The target was a TF-B3 domain-containing protein from Acer, possibly just one domain of it. Its binding site was formed largely by loops and was rich in basic side chains.

Target sequence: MAVIFSKHLRRTDINSSKLVVPTGALRRHFRLILGGRHSMDLPVMDWVGGLWNFRLWTRPNGPYEKPVFTVDWAPFVKEKGLREGDELIFSVNQDGDGGFQYKILVQRRPHSFTLCGEPIVTDVNEMAPYIVPNHPYELNLFS

Starting minibinder, 65 residues: SARERMAEFDRQFERDERRFKREFFANGGTQAEYEDAYDEWLETKATPEGDRLEAEEEAEEAAAA

A model of the two together, with the target as the first chain:
């Protein structure tokens, strides 16, 4: 399993129906997979086994490439209750046939948890690979 | 037109990108730090205008189809 990129989500990643993909990920990984195309659909598995279609898209012309994930990104944000500041980790398991299984993990770090001059968030991030939903709801059997 | 404005944006972006890179390393930045700093610069300085112009281009192309 190799991490392709990680980032902290920005307000635009939450509000614009697009995730801006770090350009290093495009250069090191996605450009090879695109093979000259400017768009491809990526099946991505989340931390509970859900599958999402993230369409990778980059501008076909010009120096302003700005790669993005679209299509299922907005539904994913809504379903998981993502917020600005959440840490997204995007990774791949690569098999020997040139196929890729992409995986996404999003972790939430509490902002401003420095009571004794030490950041507490590091331990919470490693212990809490779960996301609090954006809205209160009771899951499944209690509703 | 939105296409002409996007072309002007691309030319200015190229100049701004070269300036950012030059200044980042001149101020003691390292290659290991550069990718994160570049994406921060891109998303805060370039993307707002670039997104606006892209949306205008896409709308014009869709209307012409």
């Amino acid at each position: 399993m190799a991490v392709i990129f990680s980032k902290h989500l920005r307000r635009t990643d939450i509000n614009s129906s697009k995730l801006v993909v770090p350009t290093g990920a495009l250069r090191r990984h996605f450009r090879l997979i695109l093979g000259g195309r400017h768009s491809m659909d990526l099946p991505v598995m989340d931390w509970v086994g859900g599958l999402w279609n993230f369409r990778l898209w980059t501008r076909p012309n010009g120096p302003y490439e700005k790669p993005v994930f679209t299509v299922d990104w907005a539904p994913f944000v809504k379903e998981k209750g993502l917020r600005e500041g959440d840490e997204l980790i995007f990774s791949v398991n690569q098999d020997g046939d040139g196929g890729f299984q992409y995986k996404i993990l999003v972790q939430r770090r509490p902002h401003s948890f420095t009571l004794c001059g030490e950041p507490i968030v590091t331990d919470v991030n490693e212990m809490a690979p779960y996301i609090v939903p954006n809205h209160p709801y009771e899951l499944n059997l209690f509703s | 037109s939105a296409r002409e404005r996007m072309a002007e944006f691309d030319r200015q972006f190229e100049r701004d990108e070269r300036r950012f890179k030059r200044e980042f390393f001149a101020n003691g930045g390292t290659q290991a730090e550069y990718e994160d700093a570049y994406d921060e610069w891109l998303e805060t300085k370039a993307t707002p205008e670039g997104d606006r112009l892209e949306a205008e281009e896409e709308a014009e192309e869709a209307a012409a189809a």

The binder's first helix lay against the target loop bearing Arg59, Pro63 and Tyr64, while its second offered acidic side chains to target Lys7, Arg10, Arg27, Arg28 and Lys66. All structures were predicted, and every outcome came from comparing modelled interfaces rather than from measurement. Each mutant was built from and compared with the reference, the best design so far.

The first mutant, with leucine in place of Phe13 and isoleucine in place of Thr47, ranked worse than the starting design. Phe13 had rested against target Pro63 and Tyr64, while Thr47 had grazed target Tyr64 and Lys66. The mutant could not be placed reliably on the target, and neither swap could be blamed alone.

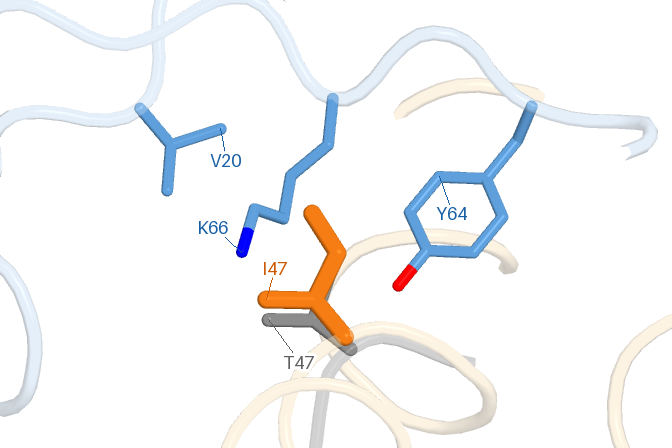
Isoleucine (orange) in place of binder Thr47 (gray), with target Val20, Tyr64 and Lys66 in blue. Dashes in these pictures mark polar contacts in a single prediction; the text counts only contacts that most of the models share.

Tyrosine in place of Gly50 was predicted to be strongly advantageous. Glycine, lacking a side chain, had scarcely reached target Tyr64, whereas the new ring packed against target Arg59, Tyr64 and Lys66. It probably filled vacant space, where an aromatic face suits both another ring and the hydrocarbon stems of basic residues. Binder Glu54 also gained a salt bridge to target Lys18, although binder Met6 lost its packing and Glu40 its salt bridge. This mutant became the reference.

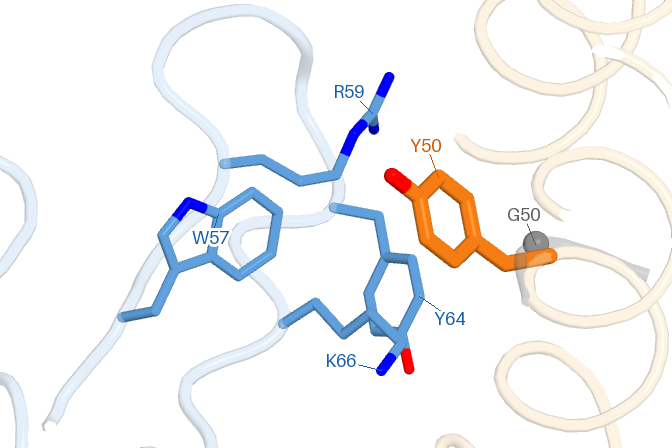
Tyrosine in place of Gly50, with target Trp57, Arg59, Tyr64 and Lys66.

With asparagine in place of Asp10 and aspartate in place of Glu40, the design ranked worse. The salt bridge from Asp10 to target Arg59 became a hydrogen bond from a neutral amide, while packing against target Pro63 persisted. Asp40 formed a salt bridge with target Arg10, which Glu40 had only brushed.

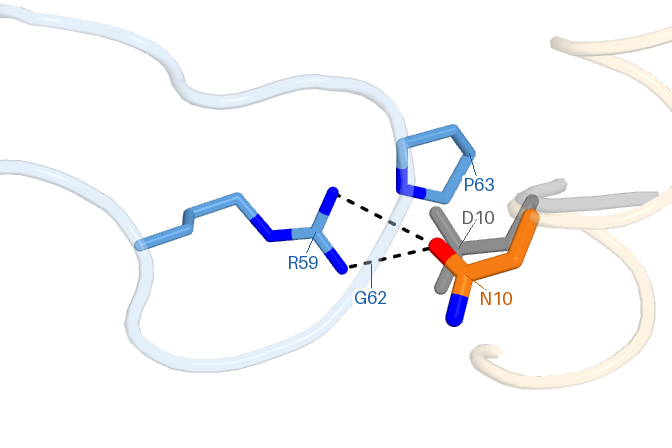
Asparagine in place of Asp10, with target Arg59, Gly62 and Pro63.

Phenylalanine in place of Leu42 was predicted to be severely damaging. The ring kept leucine's contact with target Tyr64 and added one with target Thr23, and binder Glu40 regained its salt bridge. These gains did not explain the result; perhaps the bulky, rigid ring fitted less comfortably.

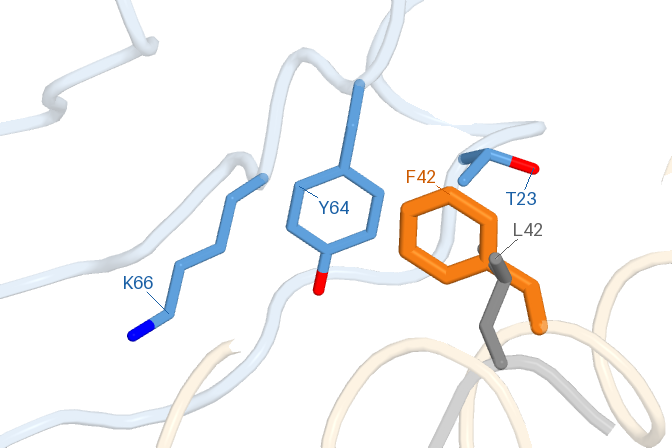
Phenylalanine in place of Leu42, with target Thr23, Tyr64 and Lys66.

Histidine in place of Glu61 left the ranking essentially unchanged. Neither side chain made a lasting contact with the target, and the swap was not kept.

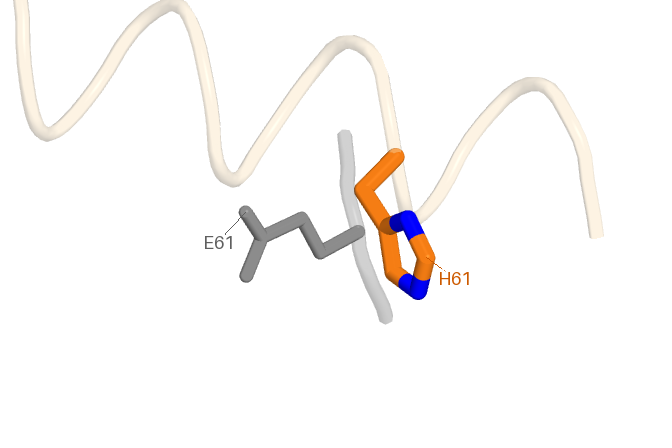
Histidine in place of Glu61, with no target residue near enough to draw.

Aspartate in place of Glu40, now alone, was predicted to be tolerated, ranking about level with the reference, which stood. Its salt bridge to target Arg10 formed again but brought no evident benefit. By inference, the earlier double mutant had suffered from losing the charge of binder Asp10.

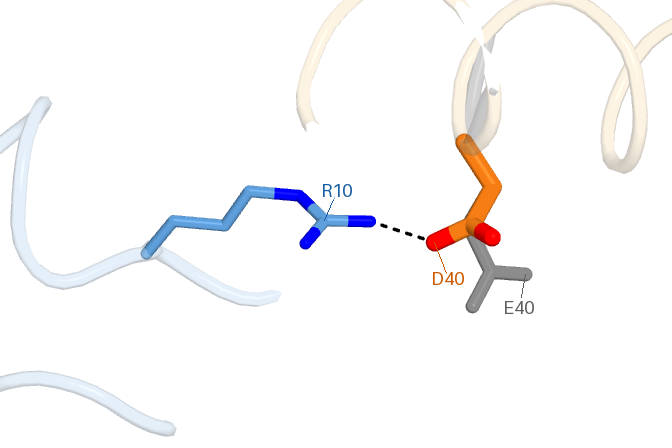
Aspartate in place of Glu40, with target Arg10.

A mutant carrying isoleucine in place of Asp10 and tyrosine in place of Phe13 ranked far worse. It removed the acid paired with target Arg59 and added a hydroxyl to the ring that had met target Pro63 and Tyr64. No dependable binding arrangement emerged, so the new contacts were unknown.

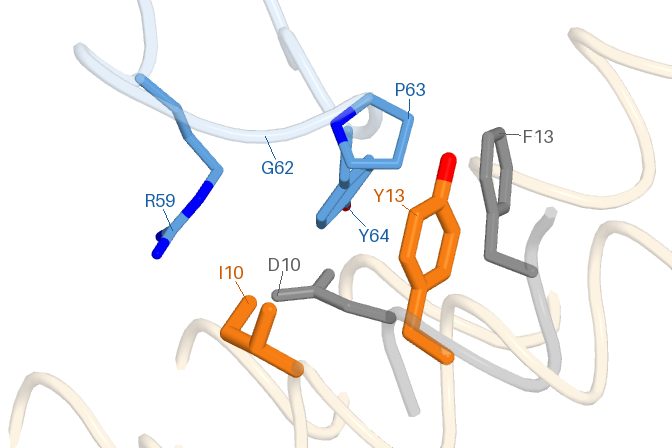
Isoleucine in place of Asp10 and tyrosine in place of Phe13, with target Arg59, Pro63 and Tyr64.

Leucine in place of Ala46, together with methionine in place of Thr47, was predicted to be advantageous. Ala46 had packed against target Tyr64, but Leu46 found no steady partner. Position 47 exchanged a hydrogen bond to that tyrosine for packing against target Thr12, Val20 and Lys66, and binder Glu54 lost its bridge to target Lys18. Methionine's long, flexible, nonpolar chain plausibly suited this patch, although the swaps were not separated. Both entered the reference, alongside Tyr50.

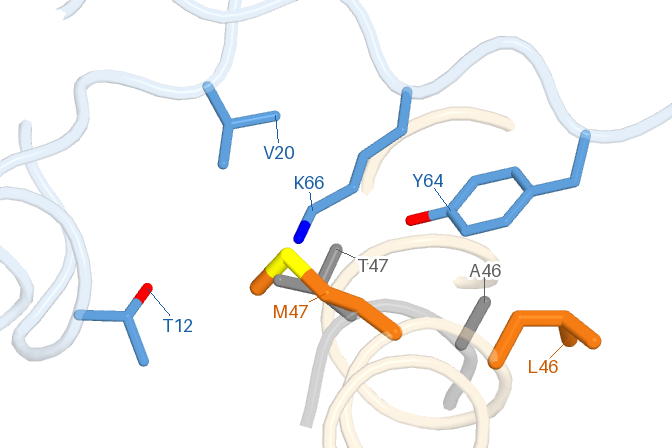
Leucine in place of Ala46 and methionine in place of Thr47, with target Thr12, Val20, Tyr64 and Lys66.

Combining isoleucine in place of Phe13 with serine in place of Leu42 made the design rank far worse. Ile13 still met target Pro63 but no longer target Tyr64, which the small, polar Ser42 continued to touch. Binder Phe9 also lost that tyrosine, and binder Glu43 lost its bridge to target Lys7. New contacts from binder Leu46, Met47 and Asp51 did not compensate, suggesting that the original nonpolar cover around the tyrosine mattered.

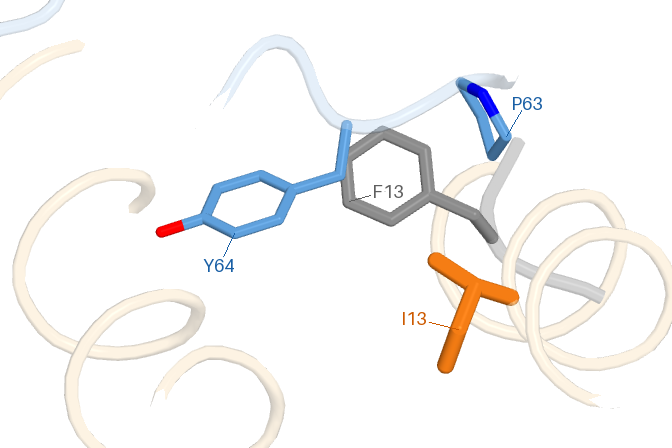
Isoleucine in place of Phe13, with target Pro63 and Tyr64.

Glutamine in place of both Glu14 and Glu40 was predicted to be damaging. Position 14 stayed against target Pro63, whereas position 40 went from packing against target Arg10 to skimming it. Binder Glu54 gained a bridge to target Lys66, but removing two negative charges may have made the binder less complementary to this basic site.

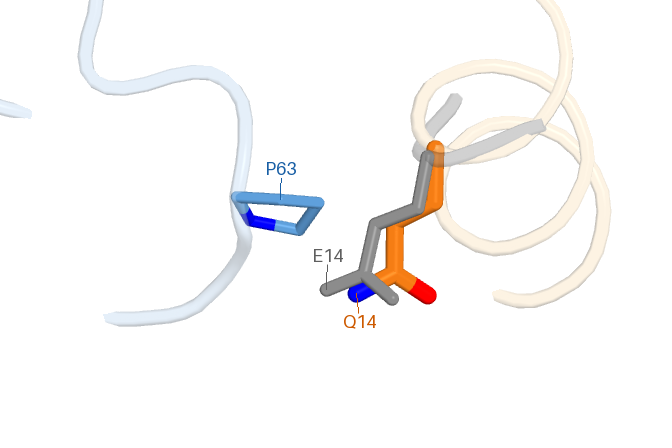
Glutamine in place of Glu14, with target Pro63.

The mutant with aspartate in place of Glu35 and phenylalanine in place of Glu43 ranked far worse. Glu35 had bridged target Arg27 and Arg28. Glu43 had bridged target Lys7 and Arg10 and lain against target Val20, despite the like charge of target Asp13 nearby. Phenylalanine could supply no such salt bridges, but the modelled complex was too uncertain to show what replaced them.

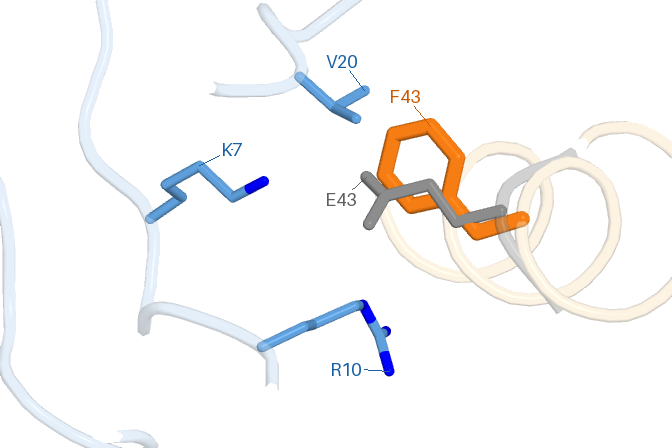
Phenylalanine in place of Glu43, overlaid on the reference pose, with target Lys7, Arg10 and Val20.

Valine in place of Glu14, paired with aspartate in place of Glu35, ranked about the same as the reference and was not adopted. Valine preserved the contact with target Pro63, while the shorter acid held target Arg27 but lost Arg28. Tolerance of Asp35 here pointed to Phe43 as the likelier problem in the preceding mutant.

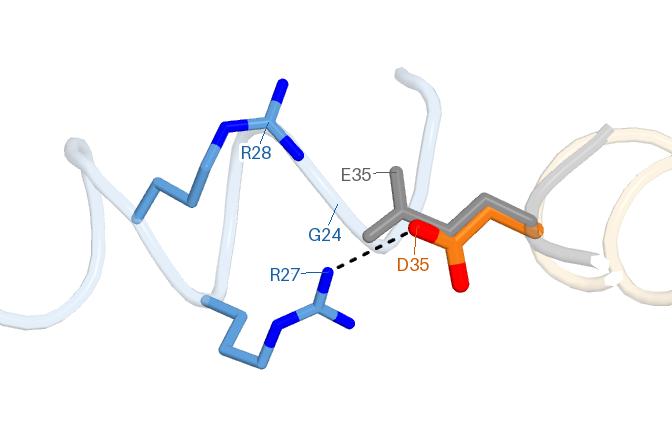
Aspartate in place of Glu35, with target Gly24, Arg27 and Arg28.

Aspartate in place of Met47 was predicted to be highly damaging. It made a hydrogen bond to target Tyr64 and a salt bridge to target Lys66, but surrendered methionine's packing against target Thr12, Val20 and Lys66. Nonpolar reach appeared to be worth more here than polar pairing.

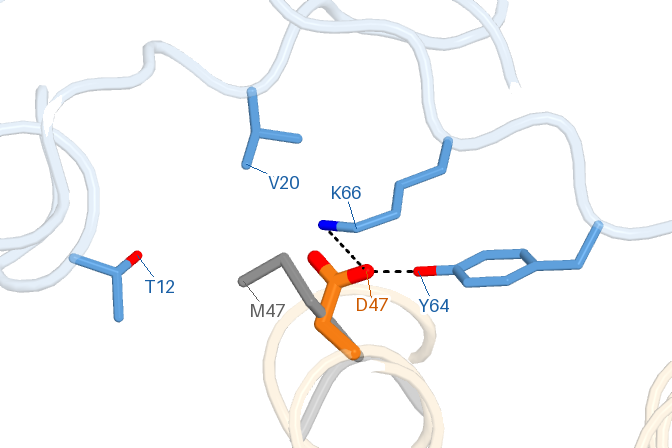
Aspartate in place of Met47, with target Thr12, Val20, Tyr64 and Lys66.

When glycine was put back in place of Tyr50, the design ranked far worse. The ring's packing against target Arg59, Tyr64 and Lys66 shrank to a faint touch on Tyr64, and binder Met47 shifted from target Thr12 to Tyr64. Contacts regained by binder Met6 and Glu54 did not offset this, supporting the value of the ring.

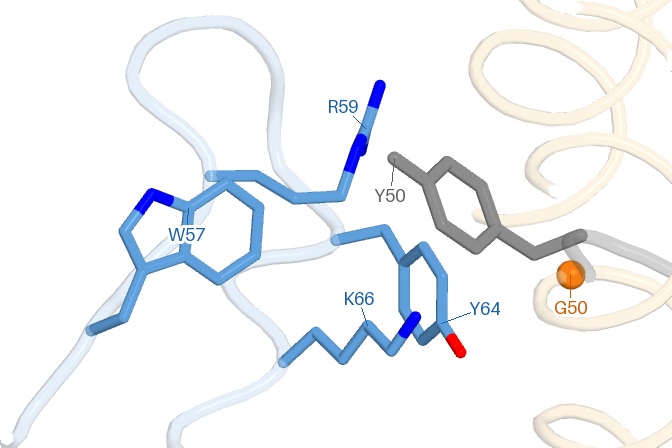
Glycine in place of Tyr50, with target Trp57, Arg59, Tyr64 and Lys66.

Methionine in place of both Leu42 and Glu54 was predicted to be very damaging. Leu42 had leaned on target Tyr64, while Glu54 had only just reached target Lys66. The mutant's position on the target was uncertain, leaving the cause unresolved.

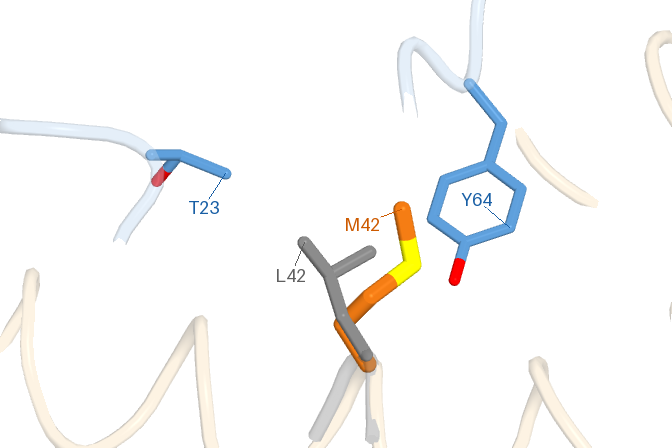
Methionine in place of Leu42, overlaid on the reference pose, with target Thr23 and Tyr64.

Lysine in place of Glu14 was predicted to be tolerated, with no appreciable change in rank, and the reference stayed. Like glutamate, glutamine and valine, it packed against target Pro63, a contact that apparently required no particular charge.

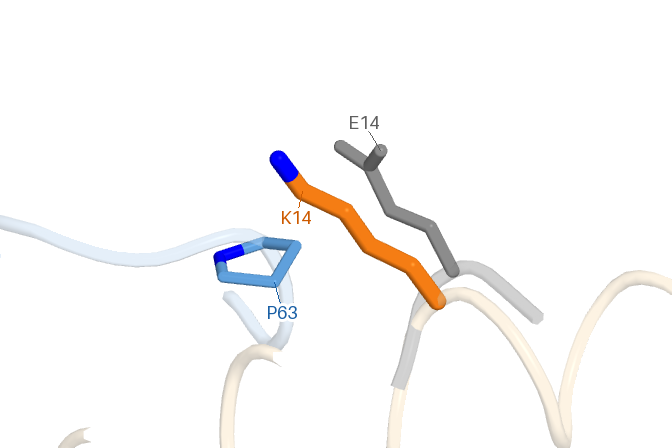
Lysine in place of Glu14, with target Pro63.

The best design overall carried leucine in place of Ala46, methionine in place of Thr47 and tyrosine in place of Gly50. It ranked far better than the start, and its interface was predicted with confidence.

Final sequence: SARERMAEFDRQFERDERRFKREFFANGGTQAEYEDAYDEWLETKLMPEYDRLEAEEEAEEAAAA

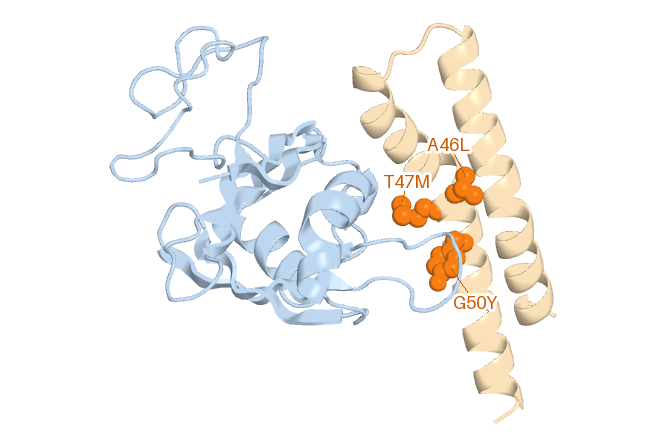
The final complex, with the target pale blue, the binder pale orange and the side chains that differ from the start as orange spheres.

Taken together, the predictions favored a binder that surrounded target Tyr64 with nonpolar surface and met the neighboring basic residues with acids. Tyrosine at binder position 50 had the clearest support, followed by a long nonpolar chain at 47 reaching target Thr12 and Val20. Binder Phe9, Phe13 and Leu42 completed the cover. Every mutant altering Phe13 or Leu42 ranked lower, though only phenylalanine at 42 was tried alone.

Among the binder's acids, Asp10 facing target Arg59 and Glu43 facing target Lys7 and Arg10 seemed most worth keeping, judging from paired swaps. Tyr38, Asp39 and Asp51 also lined the binder's interface but were never varied. Positions 14 and 61 were permissive, and 35 and 40 accepted a shorter acid. The predictions argued against glycine at 50, aspartate at 47, phenylalanine at 42, and neutralizing the acids that faced the target's basic side chains.